# Side-chain replacements in a minibinder against a Nostoc tetratricopeptide repeat protein

The target was a tetratricopeptide repeat protein from an unclassified Nostoc.

Target sequence: MNCLGIIYADKGDVDEAIALFNQSLEITERIGDVQTKAATLYQLGRIYANKGEVDRAIALYNKSLEIEERIGNVQGKAATLHQLGILYANKGEVD

Starting binder sequence: MSRRRRRLRRRARRIARRAFRRLSRRRRLSEEEKEAILAALESFVDKWVAAVDDDDDDDDDDDEEDRELFTALSAVALAAYLNFNNP

Folding the sequences together gives this model.
Amino acid sequence: MNCLGIIYADKGDVDEAIALFNQSLEITERIGDVQTKAATLYQLGRIYANKGEVDRAIALYNKSLEIEERIGNVQGKAATLHQLGILYANKGEVD
Amino acid sequence: MSRRRRRLRRRARRIARRAFRRLSRRRRLSEEEKEAILAALESFVDKWVAAVDDDDDDDDDDDEEDRELFTALSAVALAAYLNFNNP
């Protein structure tokens, strides 16, 4: 059943997406694919932001941003900064 | 490129096609979505093949490696899909 875990994060199938992304982080680390690792961390951040877990989303985005800056991925860095900006704007609005 | 690495690439590409089919089974993917997902899968396959240790003997019975690879490729496909739809 879970081998059919084609993930529908936009349809509320969030827990399977989280599990899949976390499992893939081990493999991306082992093969040294830091670009895939950054993309995975970014998508985990999007998931936790949509769940309203703002502090966790920020932590994941910062980890992704650290990698994107190290590898010179300007486009990925810009996307991550954009999402961080949205989170901080929303956080200030609640205050 | 060595004959071993070409064979590993073919094996990994078969597993990537399985991951793509799994993702697409319950969704209607546009041609643009398919292209983005397939490109991401091919990029990961290239990196995985490049990372394989040349000192290891080739082993046709490495089912655990195939399962791990299928998990990673499934995650890559999902990430590409989400990025295309929620940049």

All structures and effects on binding described here were predicted by computation, and none was measured.

## 1. R22->Y/V76->Y/A79->H

In the starting binder, the first parent, R22 of helix 1 had no stable target contact. On helix 3, V76 grazed target T36 and A79 lay against target F21. The variant scored far below the parent. Y22 brushed target E16, Y76 rested on target T36, and H79 met target A39 instead of F21. Binder F44 lost its packing against target T36, suggesting that the larger residues crowded an existing contact.

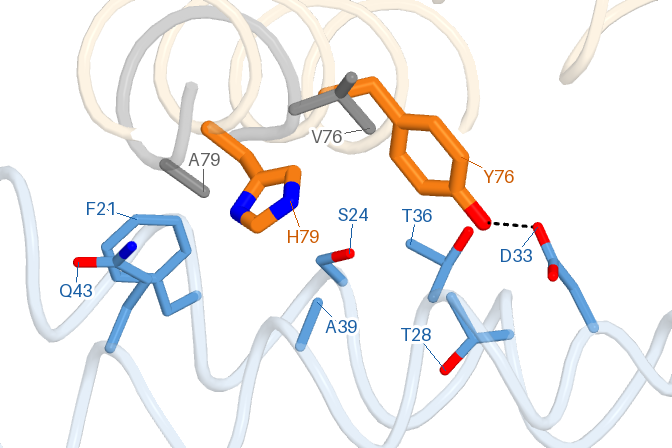
A79->H and V76->Y near target F21, T36 and A39, with old side chains gray, new ones orange and target residues blue. In every panel, a dashed line is a polar contact in that particular model; the text counts only contacts that most of the models share.

## 2. L78->Y/N86->W

L78 on helix 3 sat among target I7, A17 and F21, while loop residue N86 made a backbone hydrogen bond to target R46. Predicted affinity was much lower. W86 kept that bond and added packing against target C3, L4 and R46, but Y78 shifted to target L20 and F21. Tyrosine may have fitted poorly into the nonpolar space that leucine had filled.

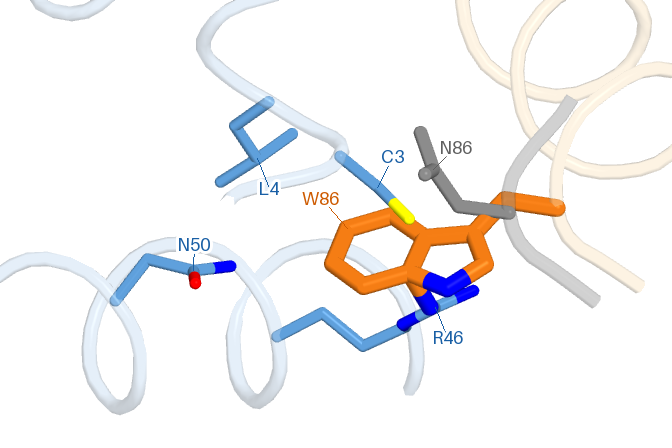
N86->W beside target C3, L4 and R46.

## 3. E68->I/L78->I

On helix 3, E68 leaned on target I27 and formed a salt bridge with R30, while L78 touched target I7, A17 and F21. The variant underperformed badly in silico and could not be placed reliably on the target. No contacts were available to explain this, although isoleucine branches close to the backbone and generally suits helices less well than leucine.

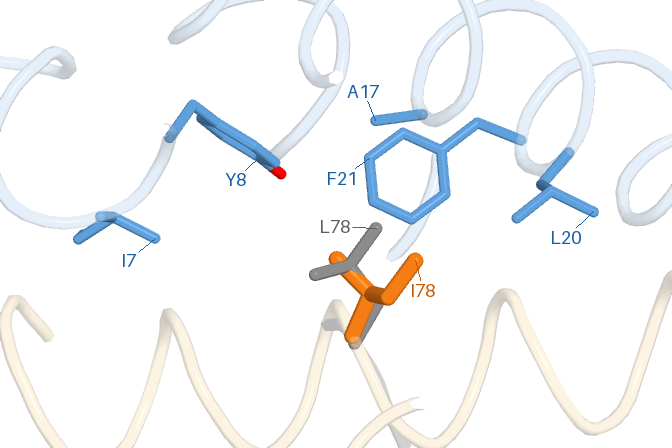
L78->I among target I7, A17 and F21.

## 4. R22->A/L23->M/A72->S

On helix 1, R22 had no lasting partner and L23 skimmed target I7. A72 on helix 3 touched target I27. These replacements were predicted to diminish binding sharply. Neither A22 nor M23 engaged the target, and S72 stayed against target I27. A hydroxyl beside that nonpolar side chain may have been costly, but the small contact changes did not explain so large a loss.

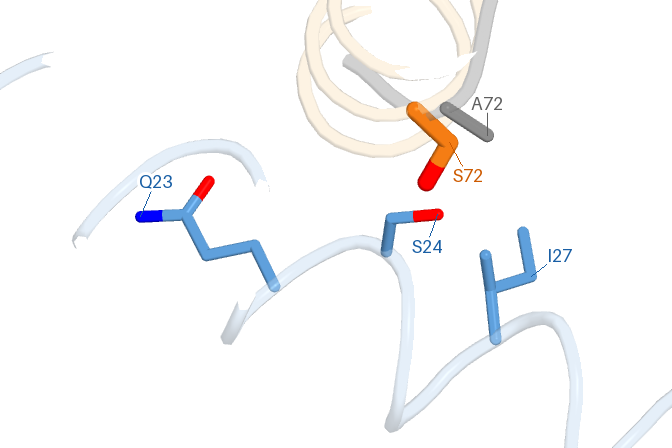
A72->S near target Q23, S24 and I27.

## 5. W48->E/F70->W

W48 on helix 2 covered target I31, whereas F70 on helix 3 made no regular target contact. The pair was expected to hurt considerably, and no dependable bound arrangement emerged. Exchanging a large aromatic for a charge could have removed hydrophobic cover, and either replacement could have disturbed the binder's own fold.

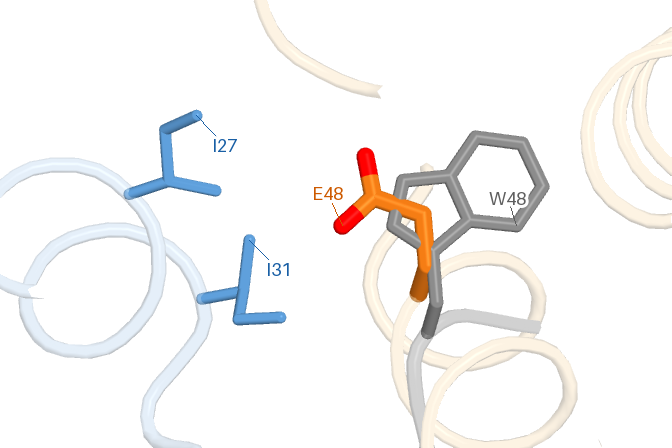
W48->E beside target I27 and I31.

## 6. R26->K/R27->Y/S74->L

R26 on helix 1 grazed target Y8, the adjacent loop residue R27 had no stable partner, and S74 on helix 3 touched target L20. The variant outperformed the parent in silico and took its place, carrying all three replacements forward. K26 formed a salt bridge with target D13, Y27 settled against target I6 and I7, and L74 offered target L20 a nonpolar neighbor. Both charge pairing and added hydrophobic burial plausibly contributed, though their shares could not be separated.

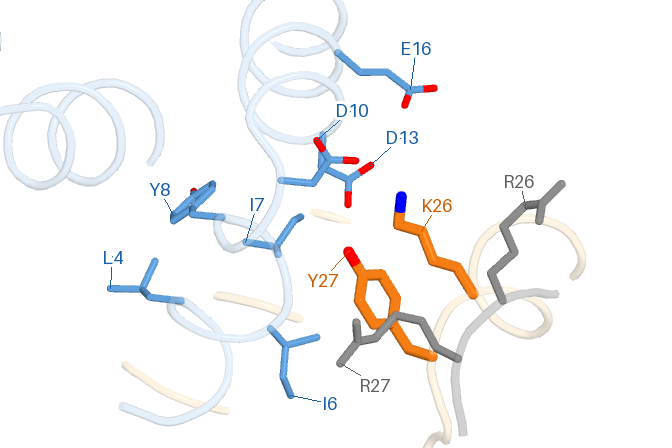
R26->K and R27->Y near target I6, I7, Y8 and D13.

## 7. E68->K/L82->Q/N86->Y

In the new parent, E68 paired with target R30, L82 on helix 3 contacted target C3, I7, F21 and Q43, and N86 bonded to target R46. Predicted affinity was about unchanged, and the parent was retained.

K68 bridged to target E26 but lay near the like charge of target R30, which now paired with binder E65. Q82 touched target I6 and Q43 and hydrogen-bonded to the backbone of I7. Y86 kept the backbone bond and covered target G5, I6 and I7, while binder L78 gained target Y8. These gains may have offset the repulsion and the loss of leucine packing.

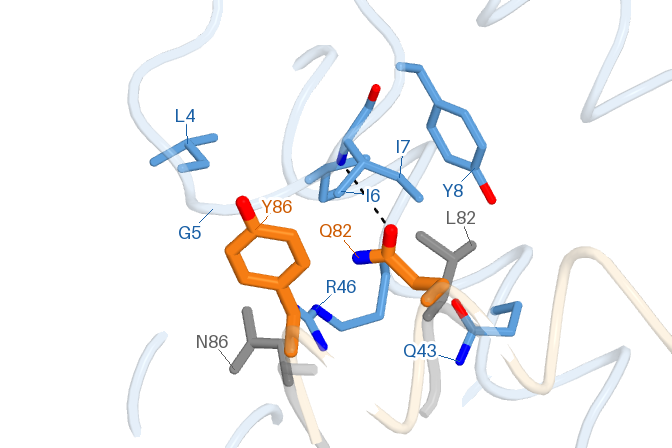
L82->Q and N86->Y among target I6, I7, Q43 and R46.

## 8. F44->V/N83->S/N86->L

F44 on helix 2 rested on target I31 and T36, N83 on helix 3 brushed target Q43, and N86 bonded to target R46. The combination scored well below the parent. S83 gained a hydrogen bond to target Q43, and L86 kept the backbone bond while reaching target C3, L4 and I7. V44, however, only skimmed target I31, D33 and T36, so losing the aromatic ring probably outweighed those additions.

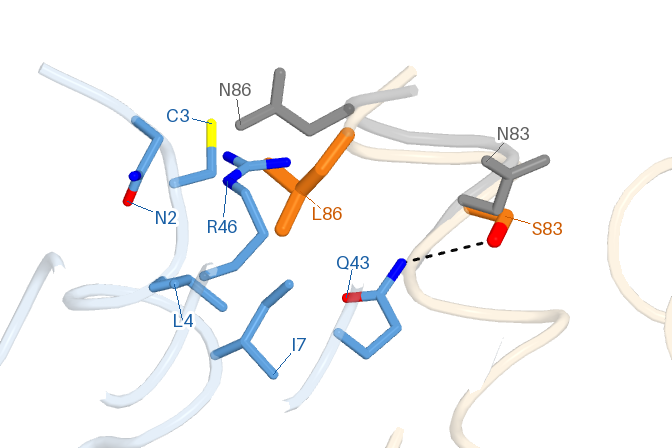
N86->L and N83->S near target C3, L4, Q43 and R46.

## 9. Y27->W/E68->Q/L82->E

Y27 lay on target I6 and I7, E68 paired with target R30, and L82 touched target C3, I7, F21 and Q43. Much lower predicted affinity followed. W27 shifted to target C3 and I7, and Q68 scarcely reached target I27 and R30, the latter now paired with binder E65. E82 contacted target L4 and Q43, bonding to the L4 backbone and bridging to R46. Neither it nor binder A79 still packed against target F21, a loss that the polar contacts perhaps could not repay.

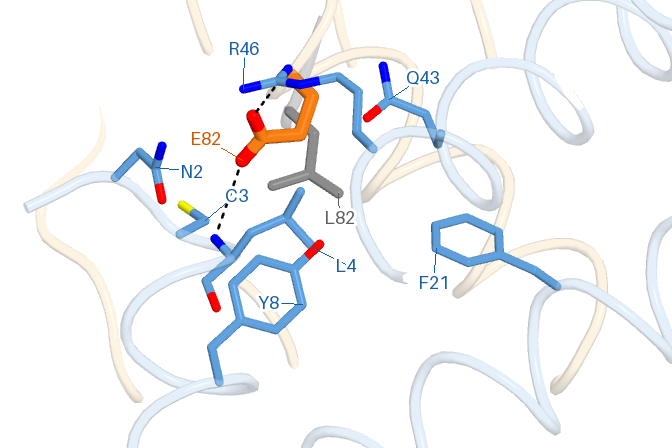
L82->E among target L4, F21, Q43 and R46.

## 10. R28->P/S43->R

Neither binder R28, in a loop, nor S43, on helix 2, consistently touched the target. The variant scored about level with the parent and was not carried forward. P28 remained unengaged, while R43 formed a salt bridge with target D33, leaned on Q35 and hydrogen-bonded to T36. Binder K47 lost its own bridge to D33, so one charge pair apparently substituted for another.

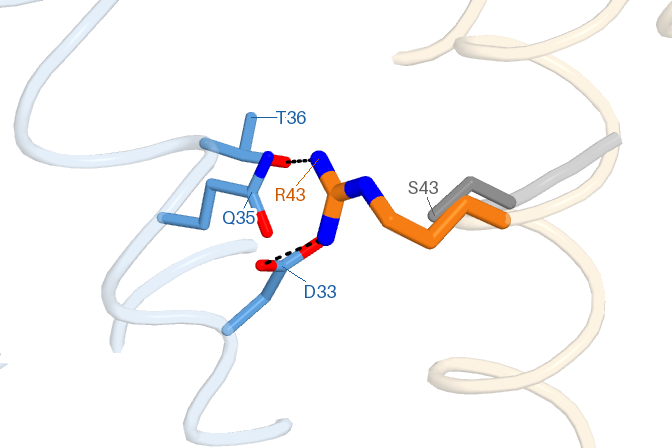
S43->R beside target D33, Q35 and T36.

## 11. F44->E/L69->F

F44 covered target I31 and T36, and L69 on helix 3 lightly touched target I27. These replacements were predicted to diminish binding greatly, and the binder's placement became uncertain. Glutamate would remove aromatic packing and might be repelled by nearby target D33, although the bulkier F69 could also have contributed.

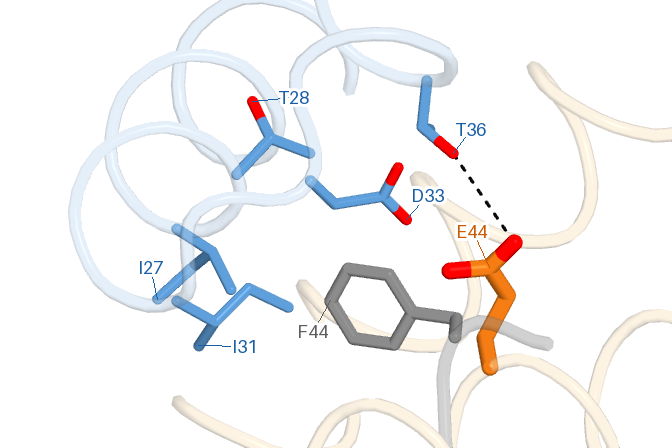
F44->E near target I31, D33 and T36.

## 12. A51->E/T71->Y/L82->F

A51 on helix 2 touched target I31. On helix 3, T71 met target L20 and Q23, and L82 met target C3, I7, F21 and Q43. In silico, the variant underperformed by a wide margin, with no trustworthy bound position. Each replacement enlarged a residue already against the target, making crowding a plausible but unconfirmed cause.

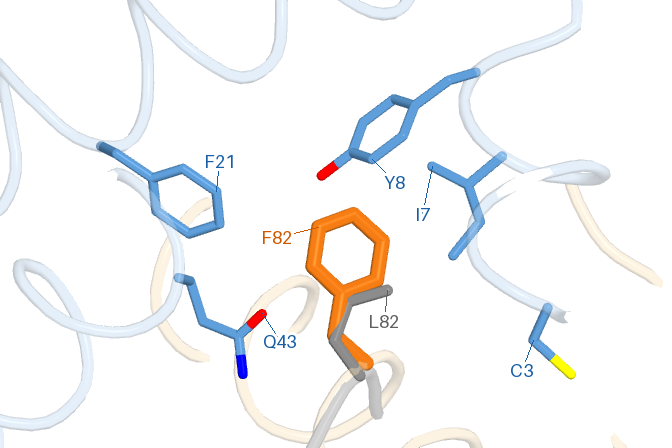
L82->F among target C3, I7, F21 and Q43.

## 13. L74->M/L82->K

L74 rested against target L20, and L82 against target C3, I7, F21 and Q43. Predicted affinity was lower than the parent's. M74 preserved its contact, whereas K82 merely brushed target Q43. The charged lysine seemed ill suited to this largely nonpolar patch.

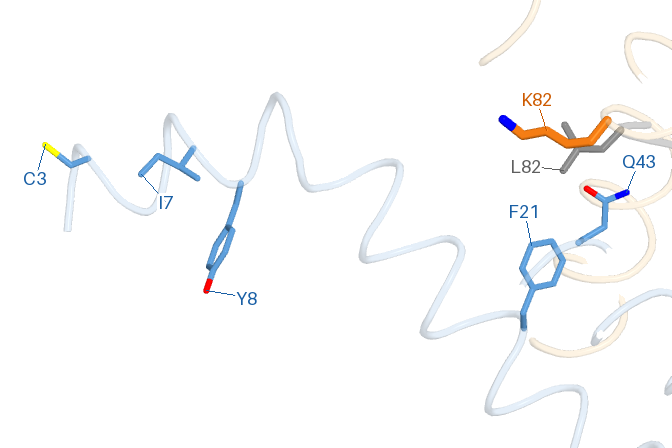
L82->K near target I7, F21 and Q43.

## 14. R22->E/A79->M

R22 lacked a steady partner, and A79 touched target F21. The pair was expected to make little difference, and the parent was kept. E22 remained unengaged, M79 reached target F21, A39, T40 and Q43, and binder Y27 gained a hydrogen bond to the backbone of target I7. Flexible methionine appeared to be accommodated, but the contacts did not explain why no gain followed.

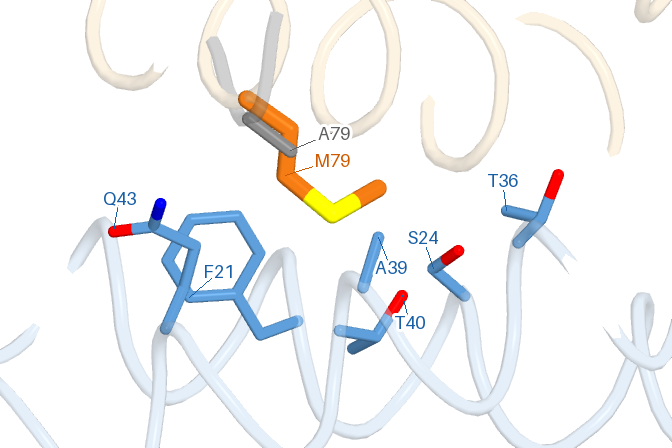
A79->M among target F21, A39, T40 and Q43.

## 15. Y27->V/F44->Q/A79->N

Y27 contacted target I6 and I7, F44 target I31 and T36, and A79 target F21. The variant scored far below the parent, and its binding geometry was unresolved. Shrinking one side chain and making the others polar may have weakened several hydrophobic patches at once.

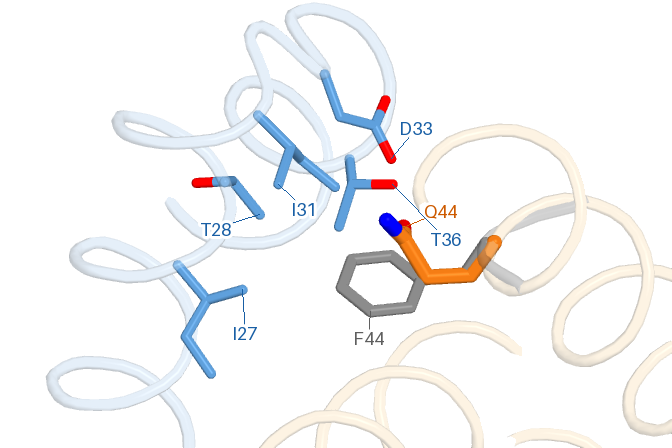
F44->Q near target I31 and T36, with the variant laid onto the parent's pose.

## 16. K26->L/F44->W/A75->Y

K26 paired with target D13, F44 lay on target I31 and T36, and A75 on helix 3 fitted against target L20 and F21. Together the replacements were expected to hurt severely, and they yielded no reliable complex. Leucine could not keep the salt bridge, and the larger rings, particularly tyrosine in place of alanine, may not have fitted.

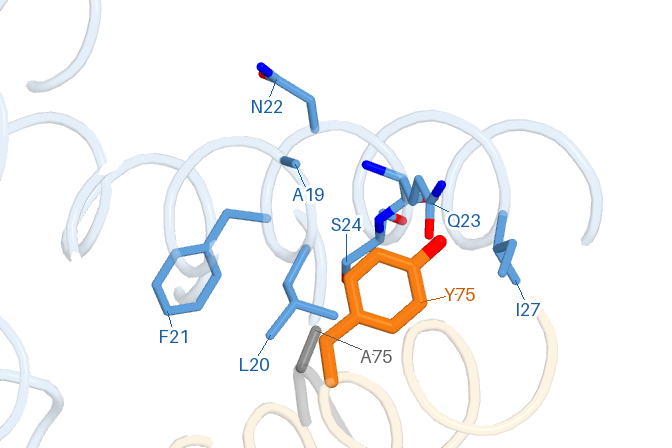
A75->Y beside target L20, F21 and S24.

## 17. R22->E/A72->L

R22 had no stable target contact, and A72 touched target I27. The pair was predicted to boost binding, and this variant became the parent. E22 still had no partner, while L72 spanned target S24 and I27.

The surrounding interface also shifted. Binder E68 and T71 gained packing against target I27, and K47 hydrogen-bonded to target T36 while losing its packing, though not its salt bridge, with D33. Binder F44 and A51 no longer packed against target I31. Fuller burial of target I27 was the likeliest explanation, since R22->E had also appeared in the neutral variant 14, but A72->L was never tested alone.

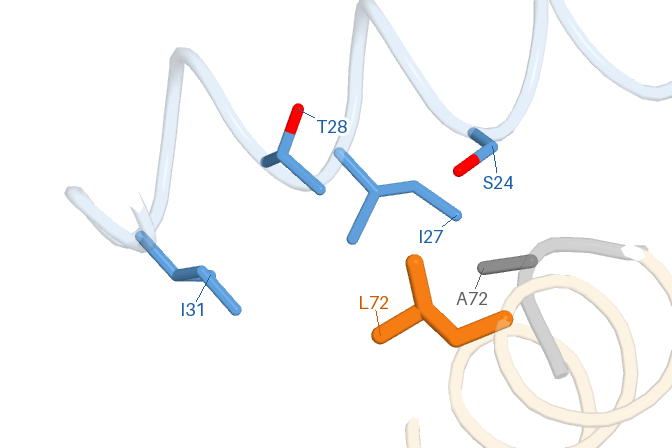
A72->L near target S24, I27 and I31.

## 18. E68->Y/L78->V/L82->V

In this parent, E68 engaged target I27 and R30, L78 covered target A17, L20 and F21, and L82 touched target Y8 and F21. The variant underperformed heavily in silico and had no convincing placement. Tyrosine could not supply the salt bridge, and the shorter valines probably left the surface around target F21 poorly filled.

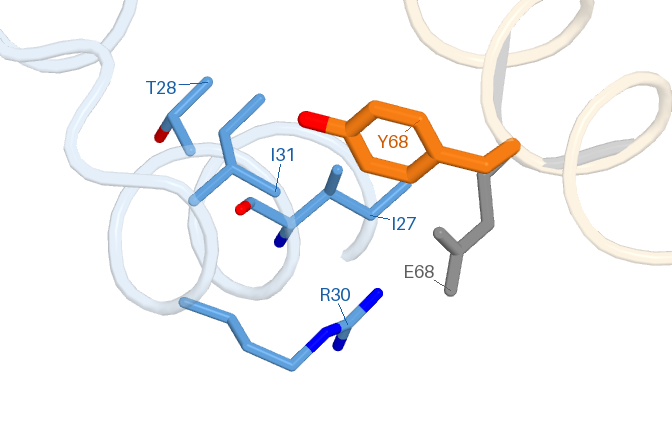
E68->Y near target I27 and R30, with the variant laid onto the parent's pose.

## 19. K47->L/A79->Y

K47 on helix 2 bridged to target D33 and hydrogen-bonded to T36, while A79 touched target F21 and Q43. Predicted affinity was far lower. L47 only grazed target Q35. Y79 added target A39 and binder L82 gained target Q43, but binder F44 lost its packing against T36 and binder N83 its hydrogen bond to Q43. Lost polar pairing and displacement by the rigid ring were both plausible causes.

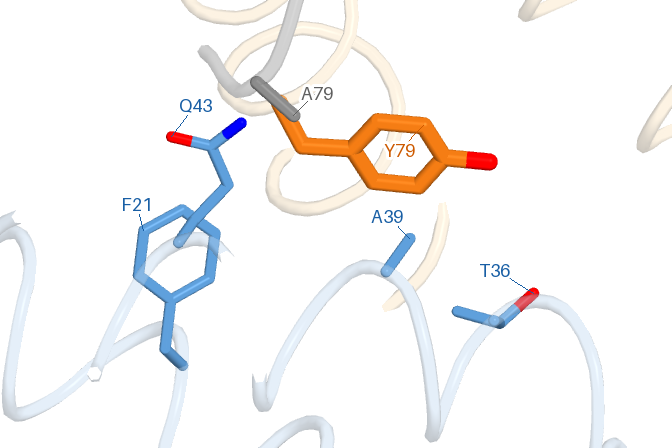
A79->Y among target F21, T36, A39 and Q43.

## The final design and the target's preferences

The best design was variant 17, which carried R22->E/R26->K/R27->Y/A72->L/S74->L and scored far above the starting binder, with a confidently predicted interface.

Final binder sequence: MSRRRRRLRRRARRIARRAFRELSRKYRLSEEEKEAILAALESFVDKWVAAVDDDDDDDDDDDEEDRELFTLLLAVALAAYLNFNNP

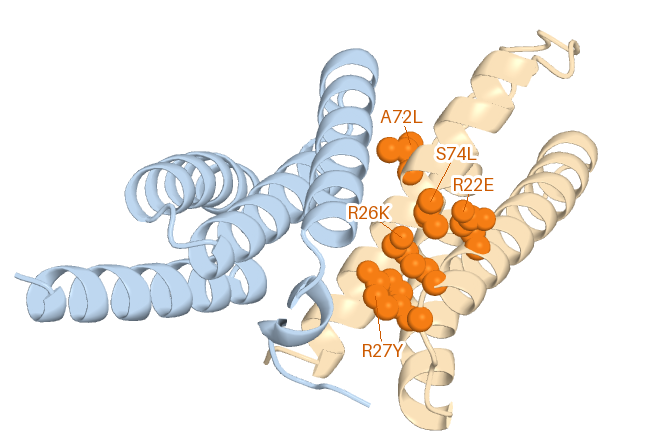
The whole final complex, with the target pale blue, the binder pale orange and side chains that differ from the start as orange spheres.

The predictions favored a largely nonpolar face on binder helix 3. Leucines at 72, 74, 78 and 82, with alanines at 75 and 79, covered the target surface around L20, F21 and I27. Aromatic residues flanked this face, with binder Y27 against target I7 and binder F44 against target T36. Complementary charges lined the edges, pairing binder K26 with target D13 and E16, binder K47 with target D33, and binder E68 with target R30. The backbone bond between binder position 86 and target R46 survived every side chain tried there.

The predictions disfavored replacing binder F44, W48 or L78, putting rings at 75 or 79, and introducing a charge at 82. Methionine at 79, lysine at 68 and glutamine at 82 were tolerated in the combinations tested. Because every variant combined replacements, these preferences remained inferences, but they suggested that preserving well-fitted hydrophobic packing mattered more than adding contacts at the periphery.